Mutational analysis of a minibinder against a Leptospira Rrf2 family regulator

The target was an Rrf2 family transcriptional regulator from Leptospira. Its site combined a helical surface with neighbouring loops and was approached by a 77-residue helical minibinder.

Target sequence: MSIPSRYSIAIHVLSLIRTEGGEDVTSQLMANSIGTNAVVIRGILGKLKKAGLVKTRQGVPGAKLARCPEEIRLLEVYKAVESSEELFSIHAKADPKCEVGKRIQGALVRIFQDAQKALEEKLNDFTLAHVLLNIEEEKKKGA

Starting binder sequence: SSPESLARLRELMEFILEVMRANLDFEDALAEYPEYAEIFREHEGTPEFEEAMRLWDAYDDDEEFLAAFDAWLARNA

In silico complex, binder last:
């Protein structure tokens, strides 16, 4: 299992919208920067808009942040694009005649819920502003 | 582009909209439907496809997007 890249792409999208701004921030421009196709980007933009993180105007290409980067928590971005996915899932067809098999789901559910909650709490500690600051720090290292 | 190629692109855009409405992963959908993966590969990066994406960026409503794209296709067929 791998962590889905939708989340990192969504953060990259928000970062581009903030730094590039204006009508020129289109799905194609972002796709070129991210290294994916414009359809994937447009799908992610739809989810971010539904979550209230970006806004667009009818008939005008491009997107803007709906809130300040300091007000956009990374947990919100995670929920916008990964809301139906849990980090861990439990297999459903364990043998009910096996003493371990009939109990494994009950044994794991709280552990996995606690792990998921810890992940979400950590993501809630960071904002898009932190990401943008880290990008600036990386520029200084490579400049 | 031929009228047949543009008709396939139009069909691809309807497929894409259906994938989005169903909240499905686009690349997974392409893997499941090789005929649409072929159409996508054929058109990705062409002027017609870039125009479809530009119009899709400009319209939130699927019917308004398709109306705009159909108008463009009629002018450029």
């Amino acid at each position: 299992m791998s962590i889905p890249s939708r989340y990192s792409i969504a953060i990259h999208v928000l970062s581009l919208i903030r730094t590039e701004g204006g009508e020129d921030v289109t799905s194609q421009l972002m796709a070129n920067s991210i290294g994916t196709n414009a359809v994937v980007i447009r799908g992610i933009l739809g989810k971010l808009k539904k979550a209230g993180l970006v806004k667009t105007r009818q008939g005008v290409p491009g997107a803007k942040l709906a809130r300040c980067p300091e007000e956009i928590r990374l947990l919100e971005v995670y929920k916008a694009v990964e809301s139906s996915e849990e980090l861990f899932s439990i297999h459903a067809k364990a043998d009910p005649k096996c003493e371990v098999g009939k109990r494994i789901q009950g044994a794991l559910v709280r552990i996995f819920q606690d792990a998921q909650k810890a992940l979400e709490e950590k993501l809630n500690d960071f904002t898009l502003a932190h990401v943008l600051l880290n990008i600036e720090e990386e520029k200084k290292k490579g400049a | 582009s031929s009228p047949e190629s543009l008709a396939r692109l139009r069909e691809l855009m309807e497929f894409i909209l259906e994938v989005m409405r169903a909240n499905l992963d686009f690349e997974d959908a392409l893997a499941e439907y090789p005929e649409y993966a072929e159409i996508f590969r054929e058109h990705e990066g062409t002027p017609e496809f870039e125009e479809a994406m530009r119009l899709w960026d400009a319209y939130d409503d699927d019917e308004e997007f398709l109306a705009a794209f159909d108008a463009w296709l009629a002018r450029n067929a």

On the helical side, binder residues Ile16, Phe26, Met53 and Trp56 surrounded target Val39. Beside this cluster, binder residues 57 to 60 met target Ser27, Lys49 and the loop from Thr56 to Pro61. All structures and binding outcomes were computational estimates, and none was measured. Each variant was made from the best design so far, termed the parent. Residues below belong to the binder unless assigned to the target.

1. Of the parent and the D25E variant, neither was predicted to be the better binder. The longer glutamate kept the salt bridge to target Arg6, packed against that residue and formed a second bridge to target Lys47. The additions brought no evident benefit, and Asp25 was retained.

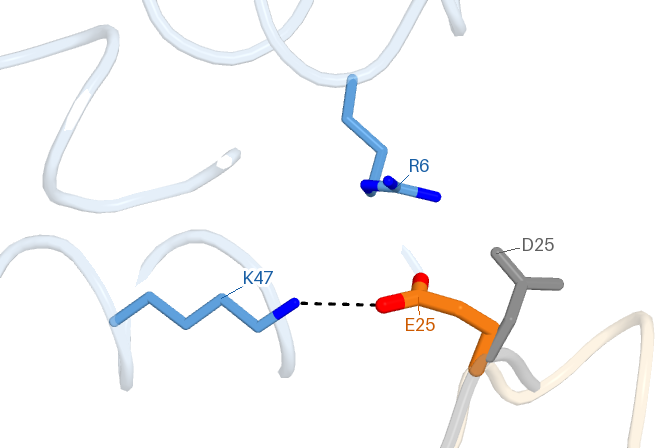
D25E, with the old side chain in gray, the new one in orange and target Arg6 and Lys47 in blue. These views use one predicted model apiece and draw its polar contacts as dashes; a bond that most other predictions lack is treated as absent in the text.

2. Here F26Y/M53F sharply lowered predicted binding. Phe26 had rested against target Val39, and Met53 against target Ala38 and Val39, but the variant could not be placed reliably. An added hydroxyl or a rigid ring may have crowded this nonpolar patch.

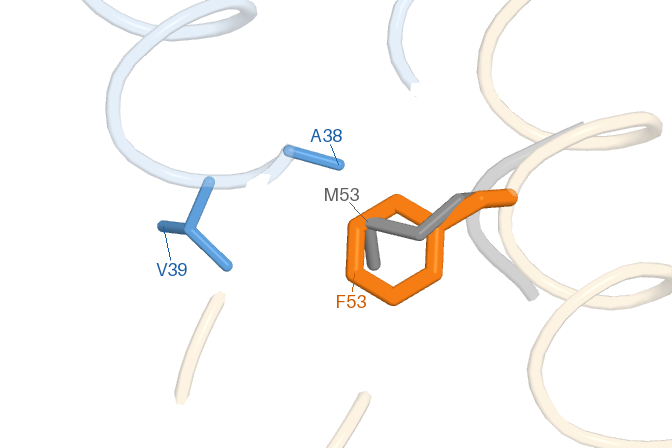
M53F beside target Ala38 and Val39.

3. Carrying I16L/E44K, the binder was expected to bind the target far less readily. Ile16 had contacted target Val39, whereas Glu44 only grazed target Asn37. No dependable complex emerged, leaving the effects of altered branching and reversed charge unresolved.

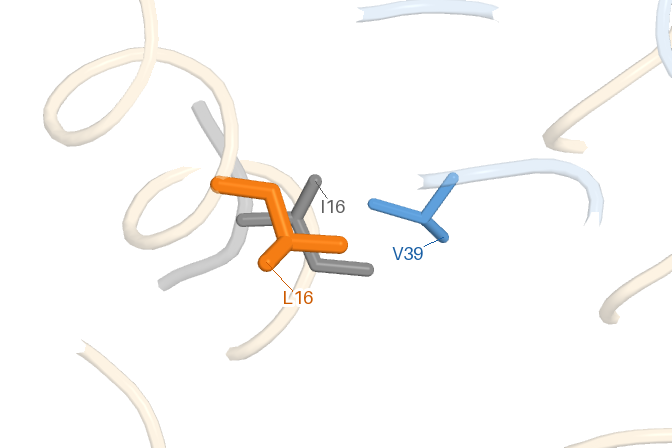
I16L beside target Val39.

4. With D57S in place, the binder was predicted to underperform the parent. Asp57 had hydrogen-bonded to the backbone and side chain of target Ser27 and packed against target Pro61. Serine merely brushed target Arg42, and Ala58 lost its packing against target Gly59. The shorter, neutral side chain probably could not replace the carboxylate as an anchor.

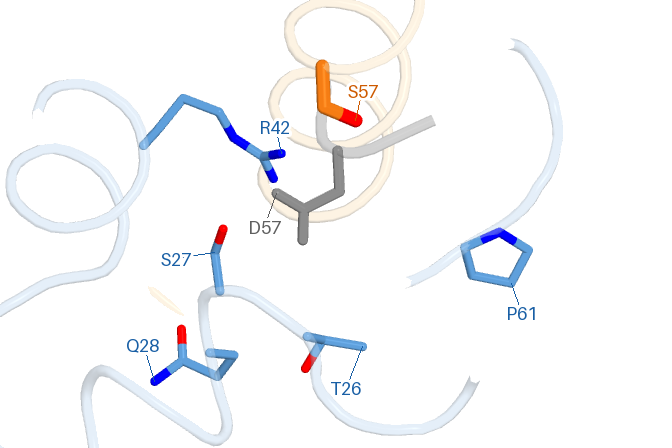
D57S with target Ser27, Arg42 and Pro61.

5. Between the parent and the E27L/F49E variant, the better predicted binder was the parent, by a wide margin. Glu27 had lain against target Val40 and Phe49 at the edge of target Val39, but the variant's binding mode was uncertain. A charge near the hydrophobic cluster may have been costly, although neither mutation was tested alone.

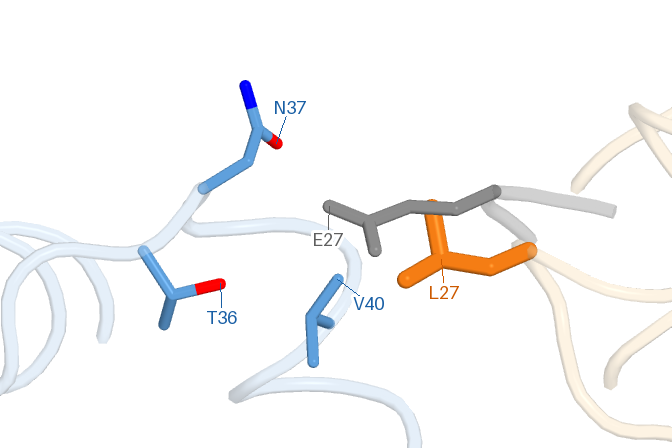
E27L near target Thr36, Asn37 and Val40.

6. The I16Y/D60Y pair greatly reduced computed binding. It put a bulky ring beside target Val39 and removed the carboxylate that had formed a salt bridge with target Lys49 and a hydrogen bond with target Thr56. Either change might explain why no convincing complex was obtained.

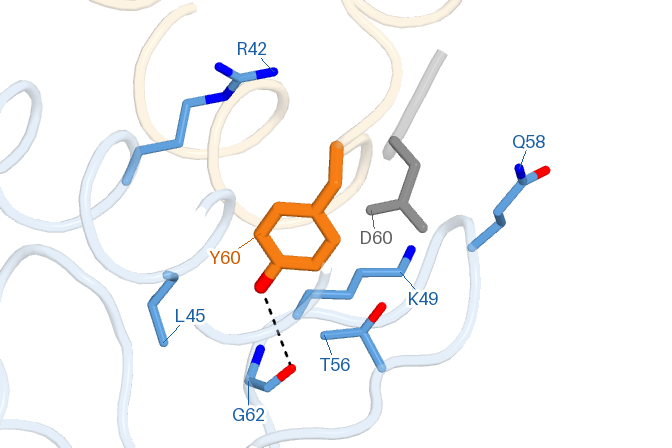
D60Y among target Arg42, Lys49, Thr56 and Gln58.

7. Bearing F26H/D57E, the binder was predicted to engage the target much less readily. Histidine offered target Val39 a more polar ring than Phe26, while glutamate lengthened the side chain that had bonded to target Ser27. The new contacts could not be modelled with confidence.

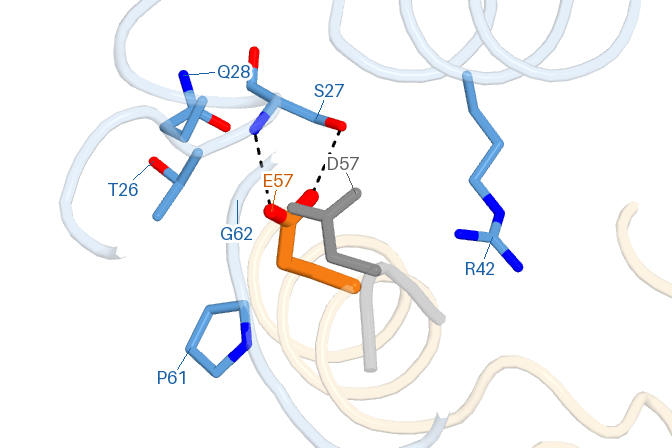
D57E with target Ser27, Arg42 and Pro61.

8. With D60E, the binder fell short of the parent in predicted binding. Glutamate preserved the bonds to target Lys49 and Thr56 and added packing against that lysine, but Asp57 lost contact with target Pro61. The extra methylene may have displaced the neighbouring segment, suggesting that length mattered as well as charge.

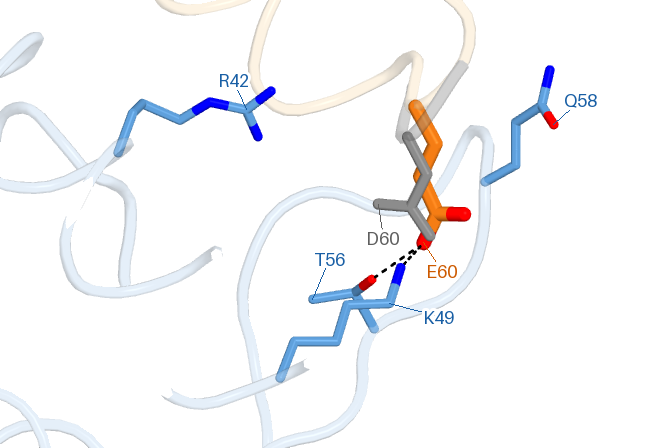
D60E with target Arg42, Lys49, Thr56 and Gln58.

9. Of the parent and the W56D/D60Y variant, the parent was by far the stronger predicted binder. Trp56 had covered target Val39 and Arg42, a surface that a small aspartate was unlikely to span, and the acidic partner of target Lys49 was again removed. No reliable structure was available to distinguish these effects.

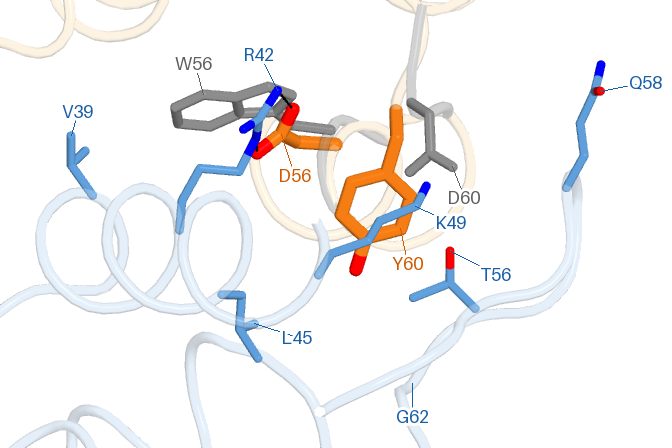
W56D/D60Y with target Val39, Arg42, Lys49 and Thr56.

10. Here I39L/F69L raised predicted binding, and the variant became the parent. Neither position contacted the target steadily before or after mutation. However, Met53 gained packing and Asp57 a salt bridge with target Arg42, while Trp56 lost contact with target Val39. One or both leucines may have acted indirectly, by adjusting how the binder's helices fitted together.

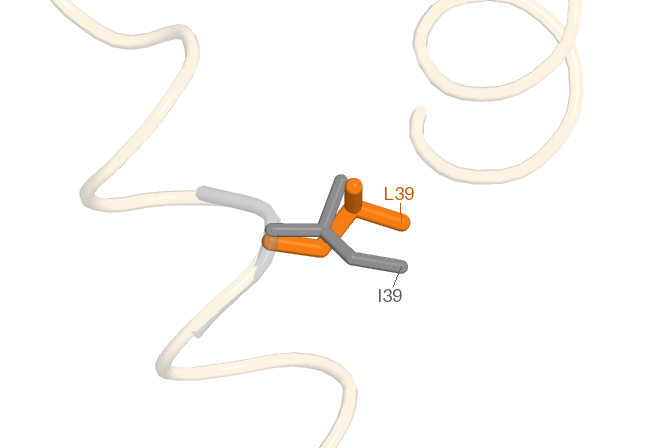
I39L, with no target residue close enough to be drawn.

11. Carrying F49S/Y59F, the binder was expected to bind far less readily. Serine lost the glancing contact of Phe49 with target Val39. Phe59 kept the tyrosine's contacts with target Arg42 and Gln58, but not Gly59. Phe40 and Trp56 gained packing against target Val39 as Met53 left target Arg42, hinting at an unfavourable rearrangement of the cluster.

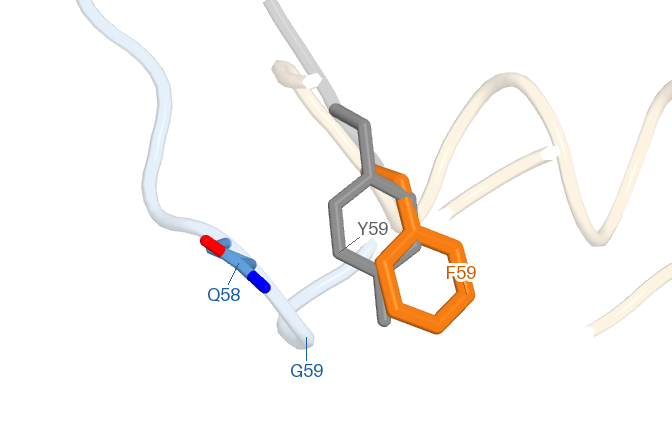
Y59F beside target Gln58 and Gly59.

12. With D25S/A58G in place, the binder roughly matched the parent in predicted binding, and the pair was not kept. Ser25 gave up the salt bridge to target Arg6, and Asp57 lost its bridge to target Arg42. Gly58 retained the backbone hydrogen bond to target Gly59 but lost alanine's packing along target Gly59, Val60 and Pro61. The contacts did not explain why these losses were tolerated.

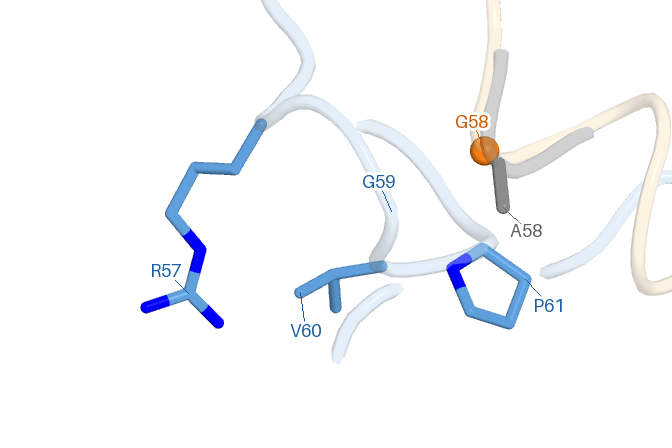
A58G beside the target loop from Arg57 to Pro61.

13. Between the parent and the A68K variant, the better predicted binder was the variant, which was carried forward. Neither alanine nor lysine held a steady target contact. Elsewhere, Met20 regained packing against target Gly43 and Asp60 gained a salt bridge to target Arg42, while Tyr59 lost its backbone hydrogen bond to that arginine. The benefit was presumably indirect.

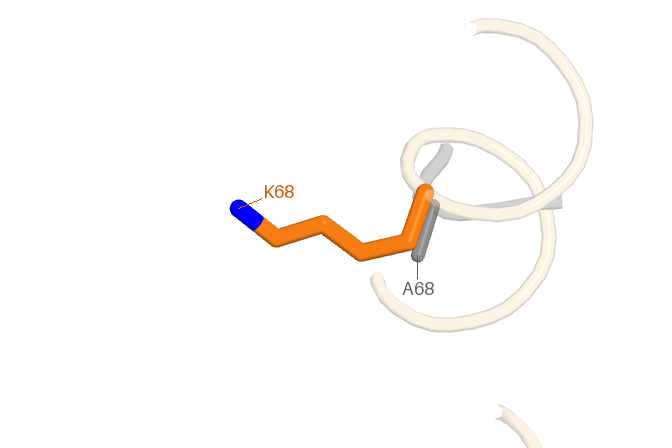
A68K, with no target residue near enough to be shown.

14. The I16M/F40M pair markedly lowered computed binding. Ile16 had packed against target Val39, and Phe40 against target Asn37 and Val39, but the variant had no well-defined position on the target. Flexible methionines may have enclosed the valine less well than the branched and aromatic side chains they replaced.

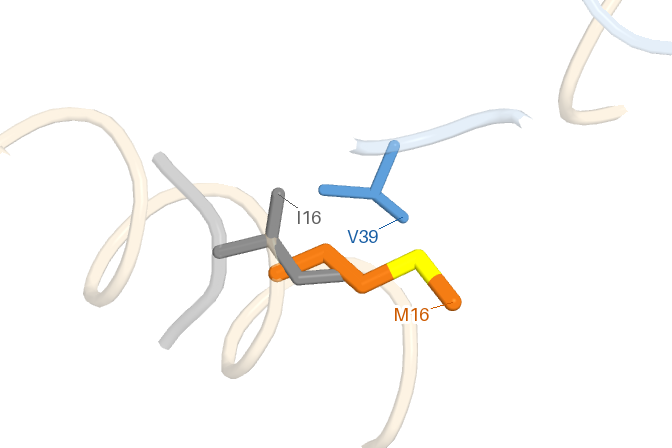
I16M beside target Val39.

15. Bearing F40S/F49I, the binder was predicted to bind much less readily. Ser40 no longer reached target Asn37 or Val39, and Ile49 made no steady contact. Met20, Glu27 and Met53 also lost packing against target Gly43, Val40 and Arg42, respectively, although Trp56 regained target Val39. Removing both rings appeared to loosen much of the helical interface.

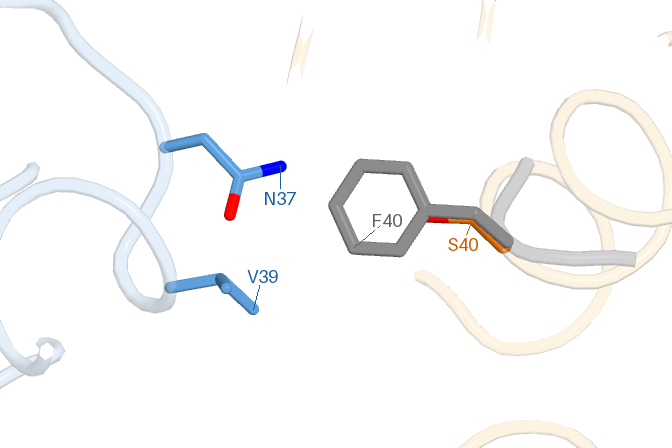
F40S near target Asn37 and Val39.

16. With F26Y/D57E, the binder fell far below the parent in predicted binding. Tyr26 stayed on target Val39 but exchanged target Asn37 for Val40. Glu57 kept one hydrogen bond to target Ser27, yet lost the bond to its backbone, the salt bridge to target Arg42 and the packing against target Pro61. Glutamate seemed too long for this niche, although the tyrosine may also have contributed.

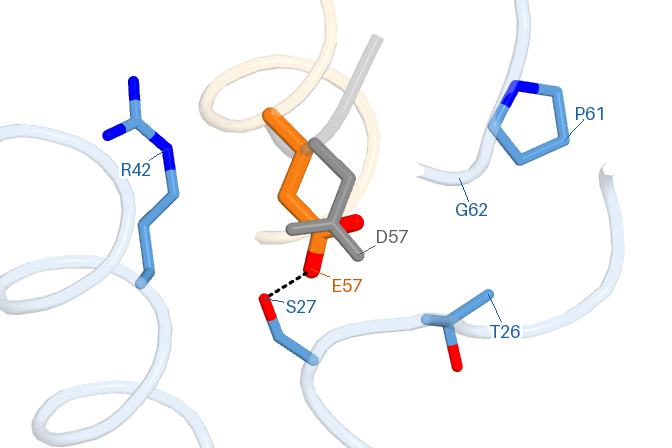
D57E among target Thr26, Ser27, Arg42 and Pro61.

17. Of the parent and the M13I/A58G variant, the parent was predicted to bind far better. Gly58 again kept only its backbone hydrogen bond. Position 13 had no steady target contact in either form, yet Phe26 lost target Asn37, and Met53 lost target Val39 and Arg42. The tolerance of A58G in variant 12 suggested that Ile13 disturbed internal packing, but the parent and partner mutation both differed there.

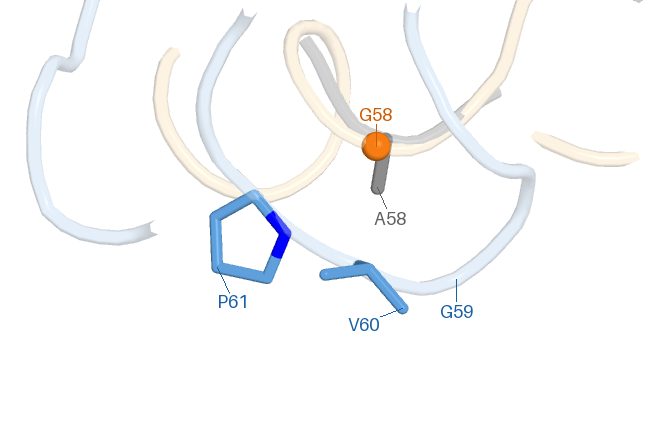
A58G beside target Gly59, Val60 and Pro61.

18. Here M20F/R54F raised predicted binding, and both mutations were kept. Whereas Met20 had touched only target Gly43, Phe20 also reached target Val39, and Phe54 took over the arginine's packing against target Pro61. Flat rings plausibly suited the open surface at glycine and the nonpolar face of proline, though their contributions were not separated. Asp60 gained hydrogen bonds to target Thr56 and Gln58 while losing its salt bridge to target Arg42.

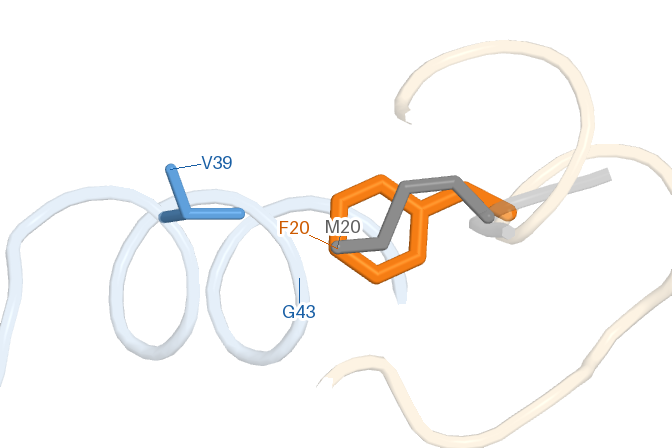
M20F beside target Val39 and Gly43.

The best design overall was variant 18, which carried M20F/I39L/R54F/A68K/F69L. It was predicted to bind far better than the starting design, with a confidently modelled interface.

Final binder sequence: SSPESLARLRELMEFILEVFRANLDFEDALAEYPEYAELFREHEGTPEFEEAMFLWDAYDDDEEFLAKLDAWLARNA

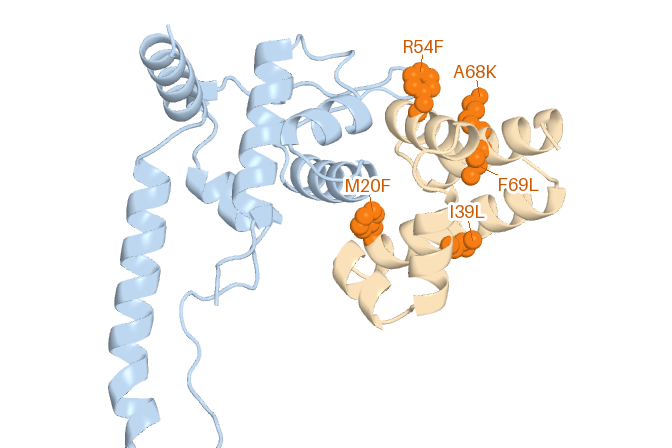
The final complex, with the target in pale blue, the binder in pale orange and side chains that differ from the start as orange spheres.

Taken together, the predictions favoured a hydrophobic enclosure for target Val39, built from Ile16, Phe20, Phe26, Phe40 and Met53, with Trp56 against target Arg42. They also favoured two short acidic anchors, Asp57 for target Ser27 and Arg42, and Asp60 for target Lys49 and Thr56. Along the target loop, the preferred design placed the backbone of Ala58 against target Gly59 and an aromatic ring at position 54 against target Pro61. Position 25 appeared permissive, and mutations outside the contact surface could help, as I39L/F69L and A68K did.

The changes most clearly disfavoured in isolation were serine at position 57 and glutamate at position 60. Every variant that replaced Ile16, Phe26, Phe40, Phe49, Met53 or Trp56 was predicted to bind far worse, which argued for preserving this nonpolar group, although that evidence came entirely from paired mutations.